Designing a minibinder for an HTH crp-type domain-containing protein

The target is an HTH crp-type domain-containing protein from Candidatus Levybacteria, or possibly one domain of it.

Target sequence: MERINRGLCRVTYPYREHLVFSDAYRRVISVLLYIAKHFGKKNSKGIFIQHRFTQQDIATLVGVARETASNEMVKLEKKGLVKYVDHLMLFESIKKLNSELSSNHAKL

Starting binder sequence: SESEFIVDNGKYYLRIDGKLHPVEGNIPLKPGSSSRFRLFDGKKWIRVGAVLLSKKTLLFSYRDDKGDLVFKEAKLVKKINQ

Folding the sequences together gives this model.
């Protein structure tokens, strides 16, 4: 099945009264949501990413140090929001990943 | 429309929405590599992060004027002769 390419893809993270307090965490989630939308393929377990994205790649796209991105990815893995299968990412619930982005501001 | 990655006489350019933007720094030209570089938007140099997904496809990101991450894919249109 062919993925539909959109002309402009923005991860809309509108500037609001410091909804970016966990900036690195929220940015990593935004990158993962983008990757899932544009490189993801649905299977019986969720959305599978057919390209290998390293933690350095995530850090580069987010604009943070590799260690920072790695730490945030570990948090997401522990919550079950991302898994690795043969070095490729699997998102069992994009809905939960998106909800994590919304709920994170409540910890201010 | 489509974003394009151009190499001309040792200089790098990125075409975004039809507009050509000079690039300063290293663009990842080997599959599986990533780098950060700067892109001139007509007024200022902005920081860009990029991952080369294949020989011809670059995924890159930058922050827009509102601070939001913008993601685009660029196809390689012209390669360095050297």
């Amino acid at each position: 099945m062919e993925r539909i390419n959109r002309g402009l893809c923005r991860v809309t993270y509108p500037y609001r009264e410091h909804l970016v307090f966990s900036d690195a965490y929220r940015r990593v989630i935004s990158v993962l949501l983008y990757i899932a939308k544009h490189f993801g393929k649905k299977n019986s377990k969720g959305i599978f990413i057919q390209h290998r994205f390293t933690q350095q790649d995530i850090a580069t796209l987010v604009g943070v140090a590799r260690e920072t991105a790695s730490n945030e990815m570990v948090k997401l893995e522990k919550k079950g929001l991302v898994k690795y299968v043969d070095h490729l990412m699997l998102f069992e619930s994009i809905k939960k990943l998106n909800s994590e982005l919304s709920s994170n501001h409540a910890k201010l | 429309s489509e974003s394009e990655f151009i190499v001309d006489n040792g200089k790098y350019y990125l075409r975004i929405d039809g507009k050509l933007h000079p690039v300063e720094g290293n663009i990842p030209l080997k599959p599986g590599s990533s780098s950060r570089f700067r892109l001139f938007d007509g007024k200022k140099w902005i920081r860009v992060g990029a991952v080369l997904l294949s020989k011809k496809t670059l995924l890159f990101s930058y922050r827009d004027d509102k601070g939001d991450l913008v993601f685009k894919e660029a196809k390689l249109v012209k390669k360095i002769n050297q």

All structures and outcomes here are computed predictions, and real binding may differ.

1. What does Y to F at binder position 62 do to the starting design, our first reference? Result: The swap is predicted to be harmless. Neither ring makes steady contact with the target, which probably leaves the hydroxyl little to contribute. A few contacts elsewhere drop away at no apparent cost. The reference stays the same.

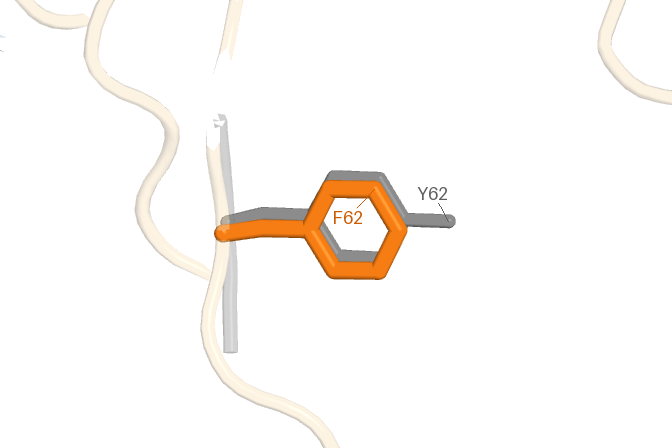
Y to F at position 62, with no target residue near enough to draw; close-ups show old side chains in gray, new ones in orange and target residues in blue. In every panel, a dashed line is a polar contact in that particular model; only those that persist from model to model count as bonds in the text.

2. What if we combine R to Y at position 36 with Y to R at position 62? Result: The predicted effect is negative. Binder R36 hydrogen-bonds to the backbone of target A59 and V64 and rests on T60. Tyrosine retains the A59 and T60 contacts and adds target G63, but loses V64, and the binder shifts. Position 62 still has no steady partner. The lost bond may matter, but neither swap can be blamed alone, and neither is kept.

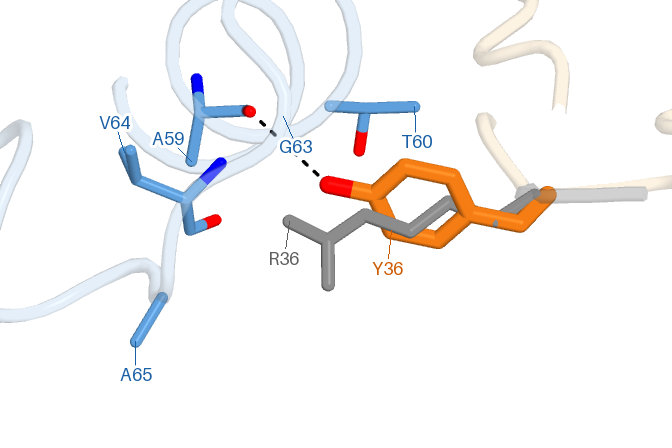
R to Y at position 36, with target A59, T60, G63, V64 and A65.

3. How does the binder take G to T at position 49? Result: This is expected to hurt badly. The glycine only grazes target T60 and L61, yet with threonine no reliable binding arrangement emerges. There may be no room for a branched side chain, or the binder's strand may need glycine's flexibility. G49 stays.

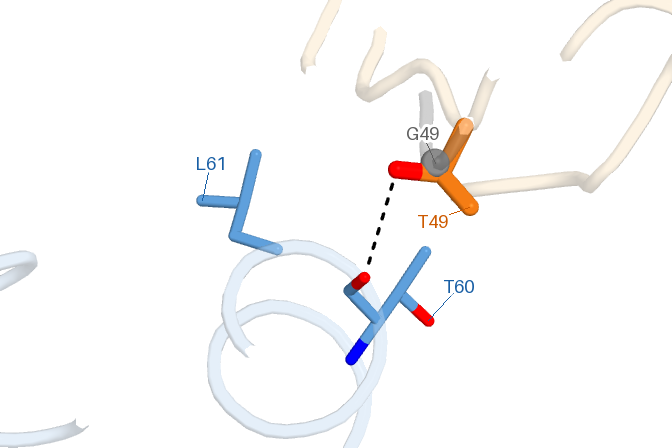
G to T at position 49, beside target T60 and L61.

4. What happens with D to F at position 68? Result: The swap is predicted to be harmful. The aspartate hydrogen-bonds to the backbone of target Y13, whereas phenylalanine lies against Y13 and R16. The binder shifts, losing the salt bridge from its D64 to target R10 and the contacts of its L69 and F71 with target V11. A bulky nonpolar ring seems a poor fit here, so the reference stands.

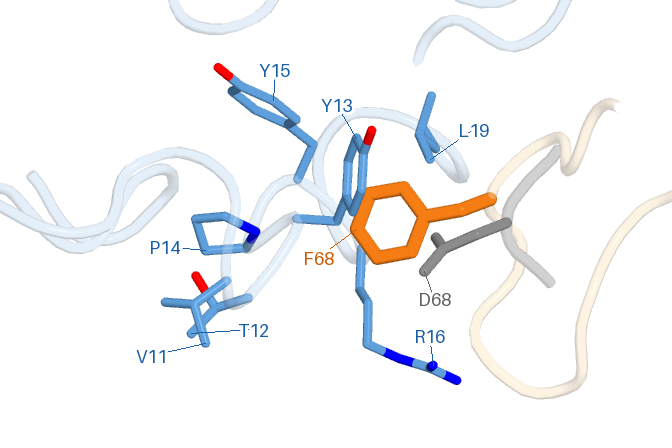
D to F at position 68, near target V11, Y13 and R16.

5. And K to Y at position 72? Result: We can expect this to hurt. Lysine rests against target L8, presumably through its flexible carbon chain, while the stiffer tyrosine finds no lasting partner. The binder also moves, and its S34 loses a hydrogen bond to target D57. We keep K72.

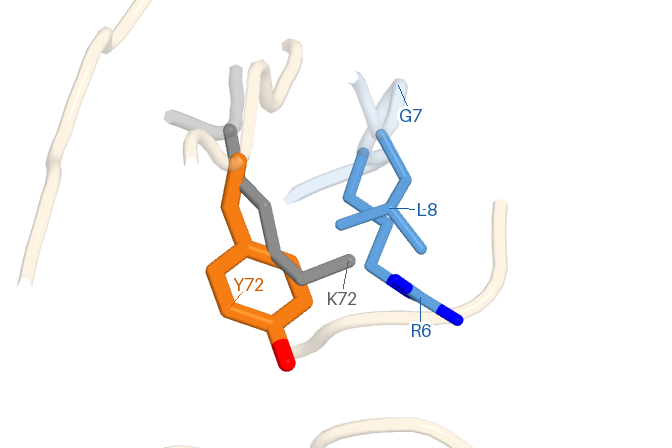
K to Y at position 72, with target R6, G7 and L8.

6. What follows from S to F at position 61? Result: The predicted effect is strongly negative. The binder's serine hydrogen-bonds to the backbone of target L61, and the mutant has no dependable placement on the target. Phenylalanine cannot make that side-chain bond and is probably too large to sit so close to a backbone. The serine remains.

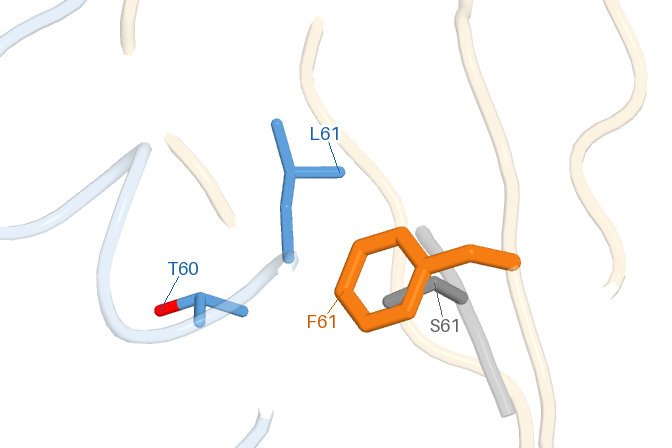
S to F at position 61, facing target T60 and L61.

7. How does R to I at position 63 fare? Result: The predicted effect is neutral. Arginine forms a salt bridge with target D23, but also lies against the like-charged target R27. Isoleucine keeps only the packing with R27, so losing an attraction and a repulsion may roughly cancel. Elsewhere, binder E73 gains a hydrogen bond to target Y34 while two packing contacts fade. The reference is unchanged.

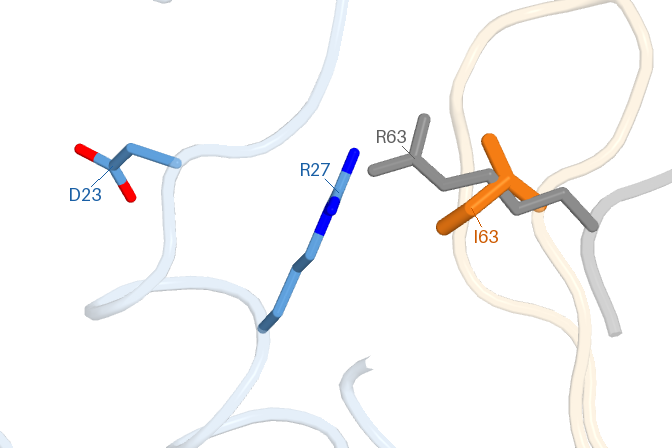
R to I at position 63, with target D23 and R27.

8. What does D to E at position 68 do? Result: This swap is expected to help. One carbon longer, glutamate trades the bond to target Y13 for a salt bridge with target R26. The binder shifts, its R63 bonding to the backbone of target V62 and its G67 backbone to target R27. The benefit may come from this new seating as a whole. The same R10 and V11 contacts vanish as in mutant 4, so their loss alone cannot explain either outcome. This mutant becomes the reference.

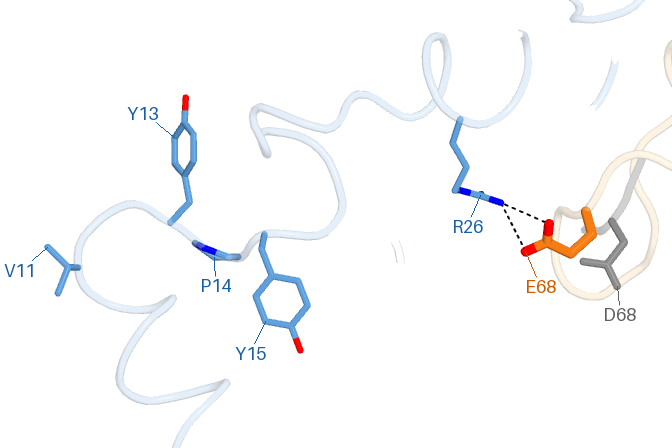
D to E at position 68, with target Y13, R26 and nearby residues.

9. What about F to D at position 71? Result: The swap is predicted to be very harmful. The binder's ring lies across target S30, V31 and Y34 on a helix, and with aspartate the complex cannot be placed with confidence. A short, charged side chain probably fails to cover this largely nonpolar patch. F71 is retained.

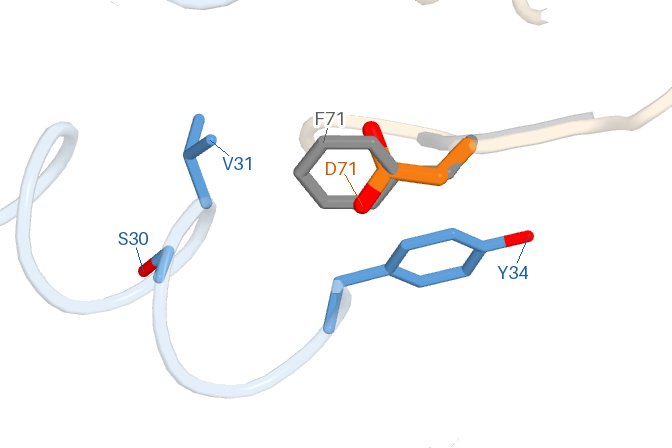
F to D at position 71, with target S30, V31 and Y34 and the mutant overlaid on the earlier design's pose.

10. What comes of E to Q at position 73? Result: The predicted effect is positive. Glutamate only brushes target Y34, H38 and F39, whereas glutamine hydrogen-bonds to Y34. Binder L59 also gains packing against target F53. A neutral amide may suit this aromatic neighborhood better than a charge does. Q73 joins E68 in the new reference.

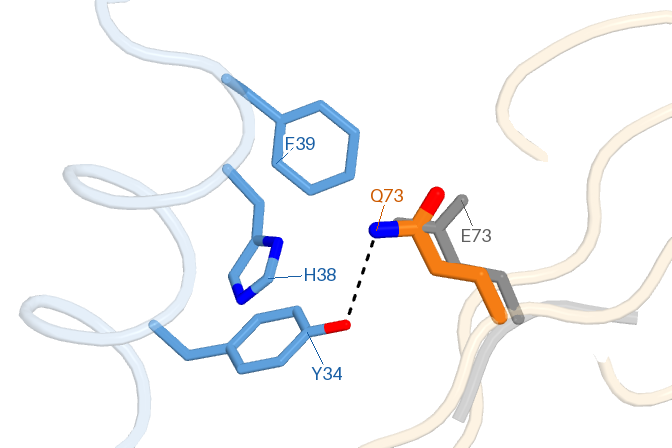
E to Q at position 73, near target Y34, H38 and F39.

11. Suppose we pair R to L at position 63 with L to I at position 76? Result: Together they are predicted to be helpful. Leucine preserves the packing against target R27 without setting two positive charges side by side. Neither residue at position 76 contacts the target steadily. Relief of repulsion is plausible, but isoleucine at 63 also removed the charge without gain, in an earlier reference, and neither swap is tested alone. Both enter the reference.

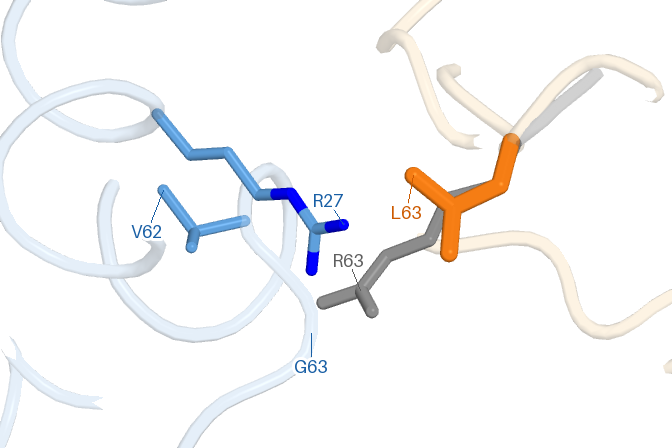
R to L at position 63, with target R27, V62 and G63.

12. What does L to Q at position 53 bring? Result: It is expected to hurt a great deal. The binder's leucine nestles against target F39, H51 and F53. Glutamine still touches both phenylalanines and even hydrogen-bonds to H51, but that bond probably cannot repay the cost of burying a polar group among aromatic rings. L53 stays.

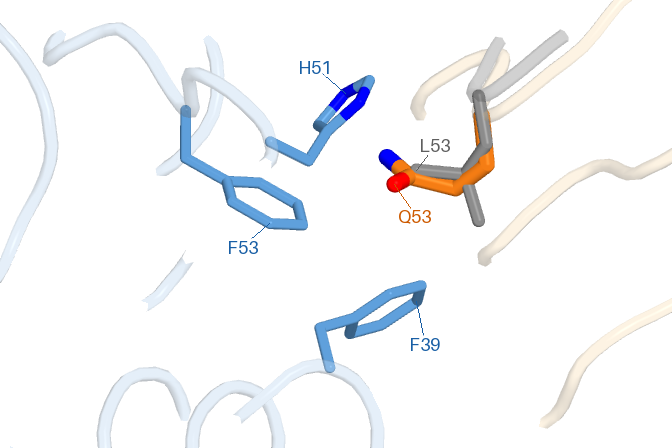
L to Q at position 53, among target F39, H51 and F53.

13. How about F to K at position 71? Result: This is predicted to be harmless. Like the ring, lysine covers target S30, V31 and Y34, and it adds a hydrogen bond to S30. Binder Q73 gains packing with Y34, while binder S34 loses its bond to target T60. Given aspartate's outcome, the position seems to need a substantial carbon surface, aromatic or otherwise. The reference keeps F71.

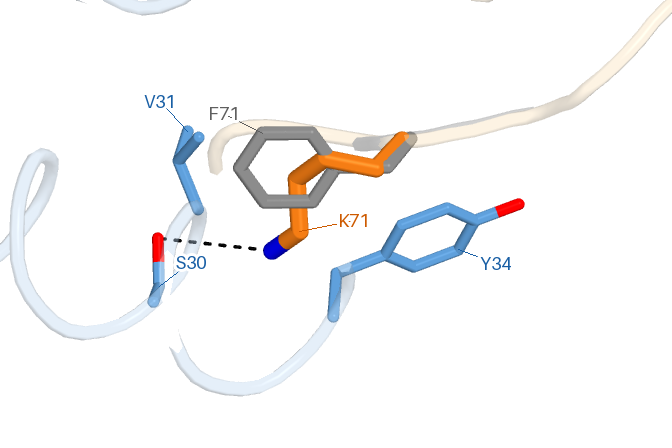
F to K at position 71, with target S30, V31 and Y34 and the old binder overlaid on the new pose.

14. What happens with A to T at position 50? Result: The predicted effect is negative. Both residues make only glancing contact with target T60, so the contacts do not explain the drop. Alanine stays.

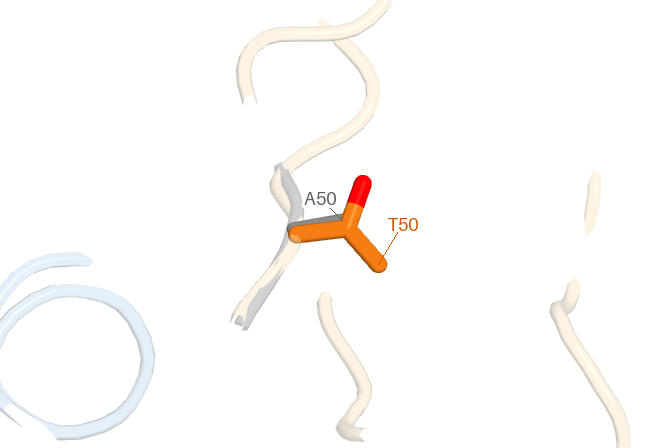
A to T at position 50, with no target residue close enough to show.

15. And V to E at position 51? Result: This swap is expected to hurt severely. Valine sits against target D57 and L61, and the mutant yields no trustworthy arrangement. Glutamate would likely put a negative charge beside D57 and deprive L61 of a nonpolar partner. We keep V51.

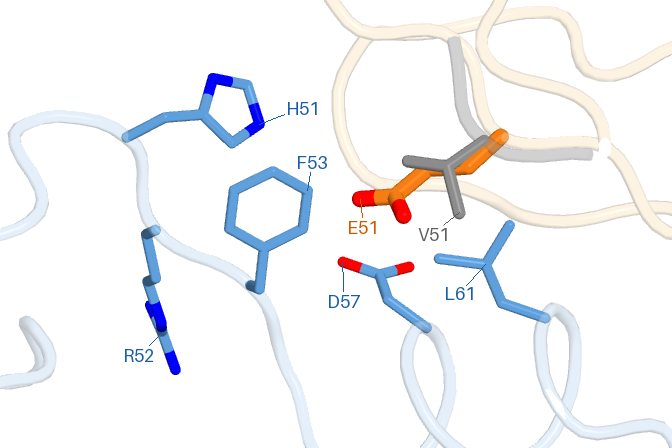
V to E at position 51, with target D57, L61 and their neighbors, the mutant overlaid on the earlier design's pose.

16. What if we make E to D at position 68, restoring the original residue? Result: It is expected neither to help nor to hurt. Aspartate loses the salt bridge to target R26 and has no steady replacement. That bridge therefore seems dispensable in this reference, perhaps because the swaps adopted since mutant 8 now steady the interface. E68 remains.

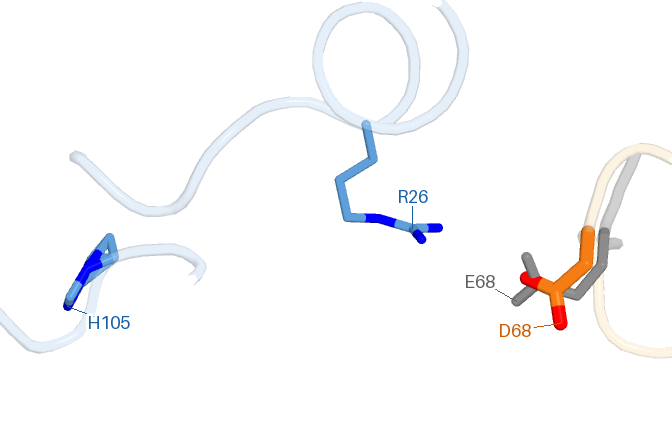
E to D at position 68, near target R26 and H105.

The best design overall is mutant 11, carrying L63, E68, Q73 and I76. It is predicted to be far better than the start, with a confidently modelled interface.

Final binder sequence: SESEFIVDNGKYYLRIDGKLHPVEGNIPLKPGSSSRFRLFDGKKWIRVGAVLLSKKTLLFSYLDDKGELVFKQAKIVKKINQ

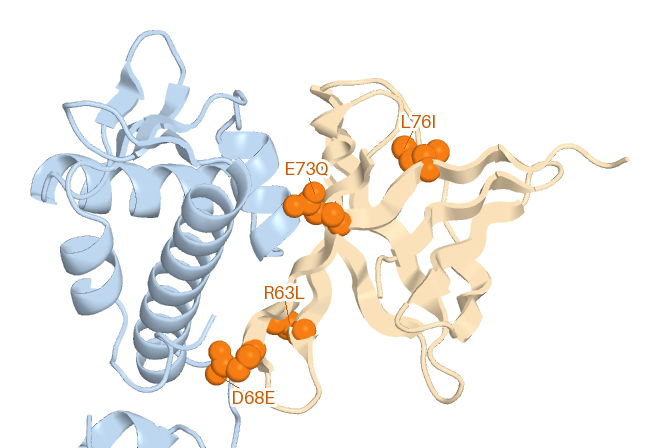
The whole final complex, with the target in pale blue, the binder in pale orange and side chains that differ from the start as orange spheres.

What does this target want? The predictions favor binder strands that cover its mostly helical site with nonpolar side chains: V51 against target D57 and L61, L53 against target F39, H51 and F53, and L59 against target Y34 and L61. Position 71 appears to need enough carbon surface to span target S30, V31 and Y34, which phenylalanine and lysine both supply. Binder L63 and L69 rest on target R27.

Around this packing, the favored design places hydrogen bonds from binder S34 to target T60, R36 to the target V64 backbone, a small S61 to the target L61 backbone, the G67 backbone to target R27, and a neutral Q73 to target Y34. Either acidic residue serves at position 68 in the final design. The predictions argue most strongly against enlarging G49 or S61, putting an acid at 51 or 71, or making 53 polar. They also disfavor threonine at 50, phenylalanine at 68 and tyrosine at 72.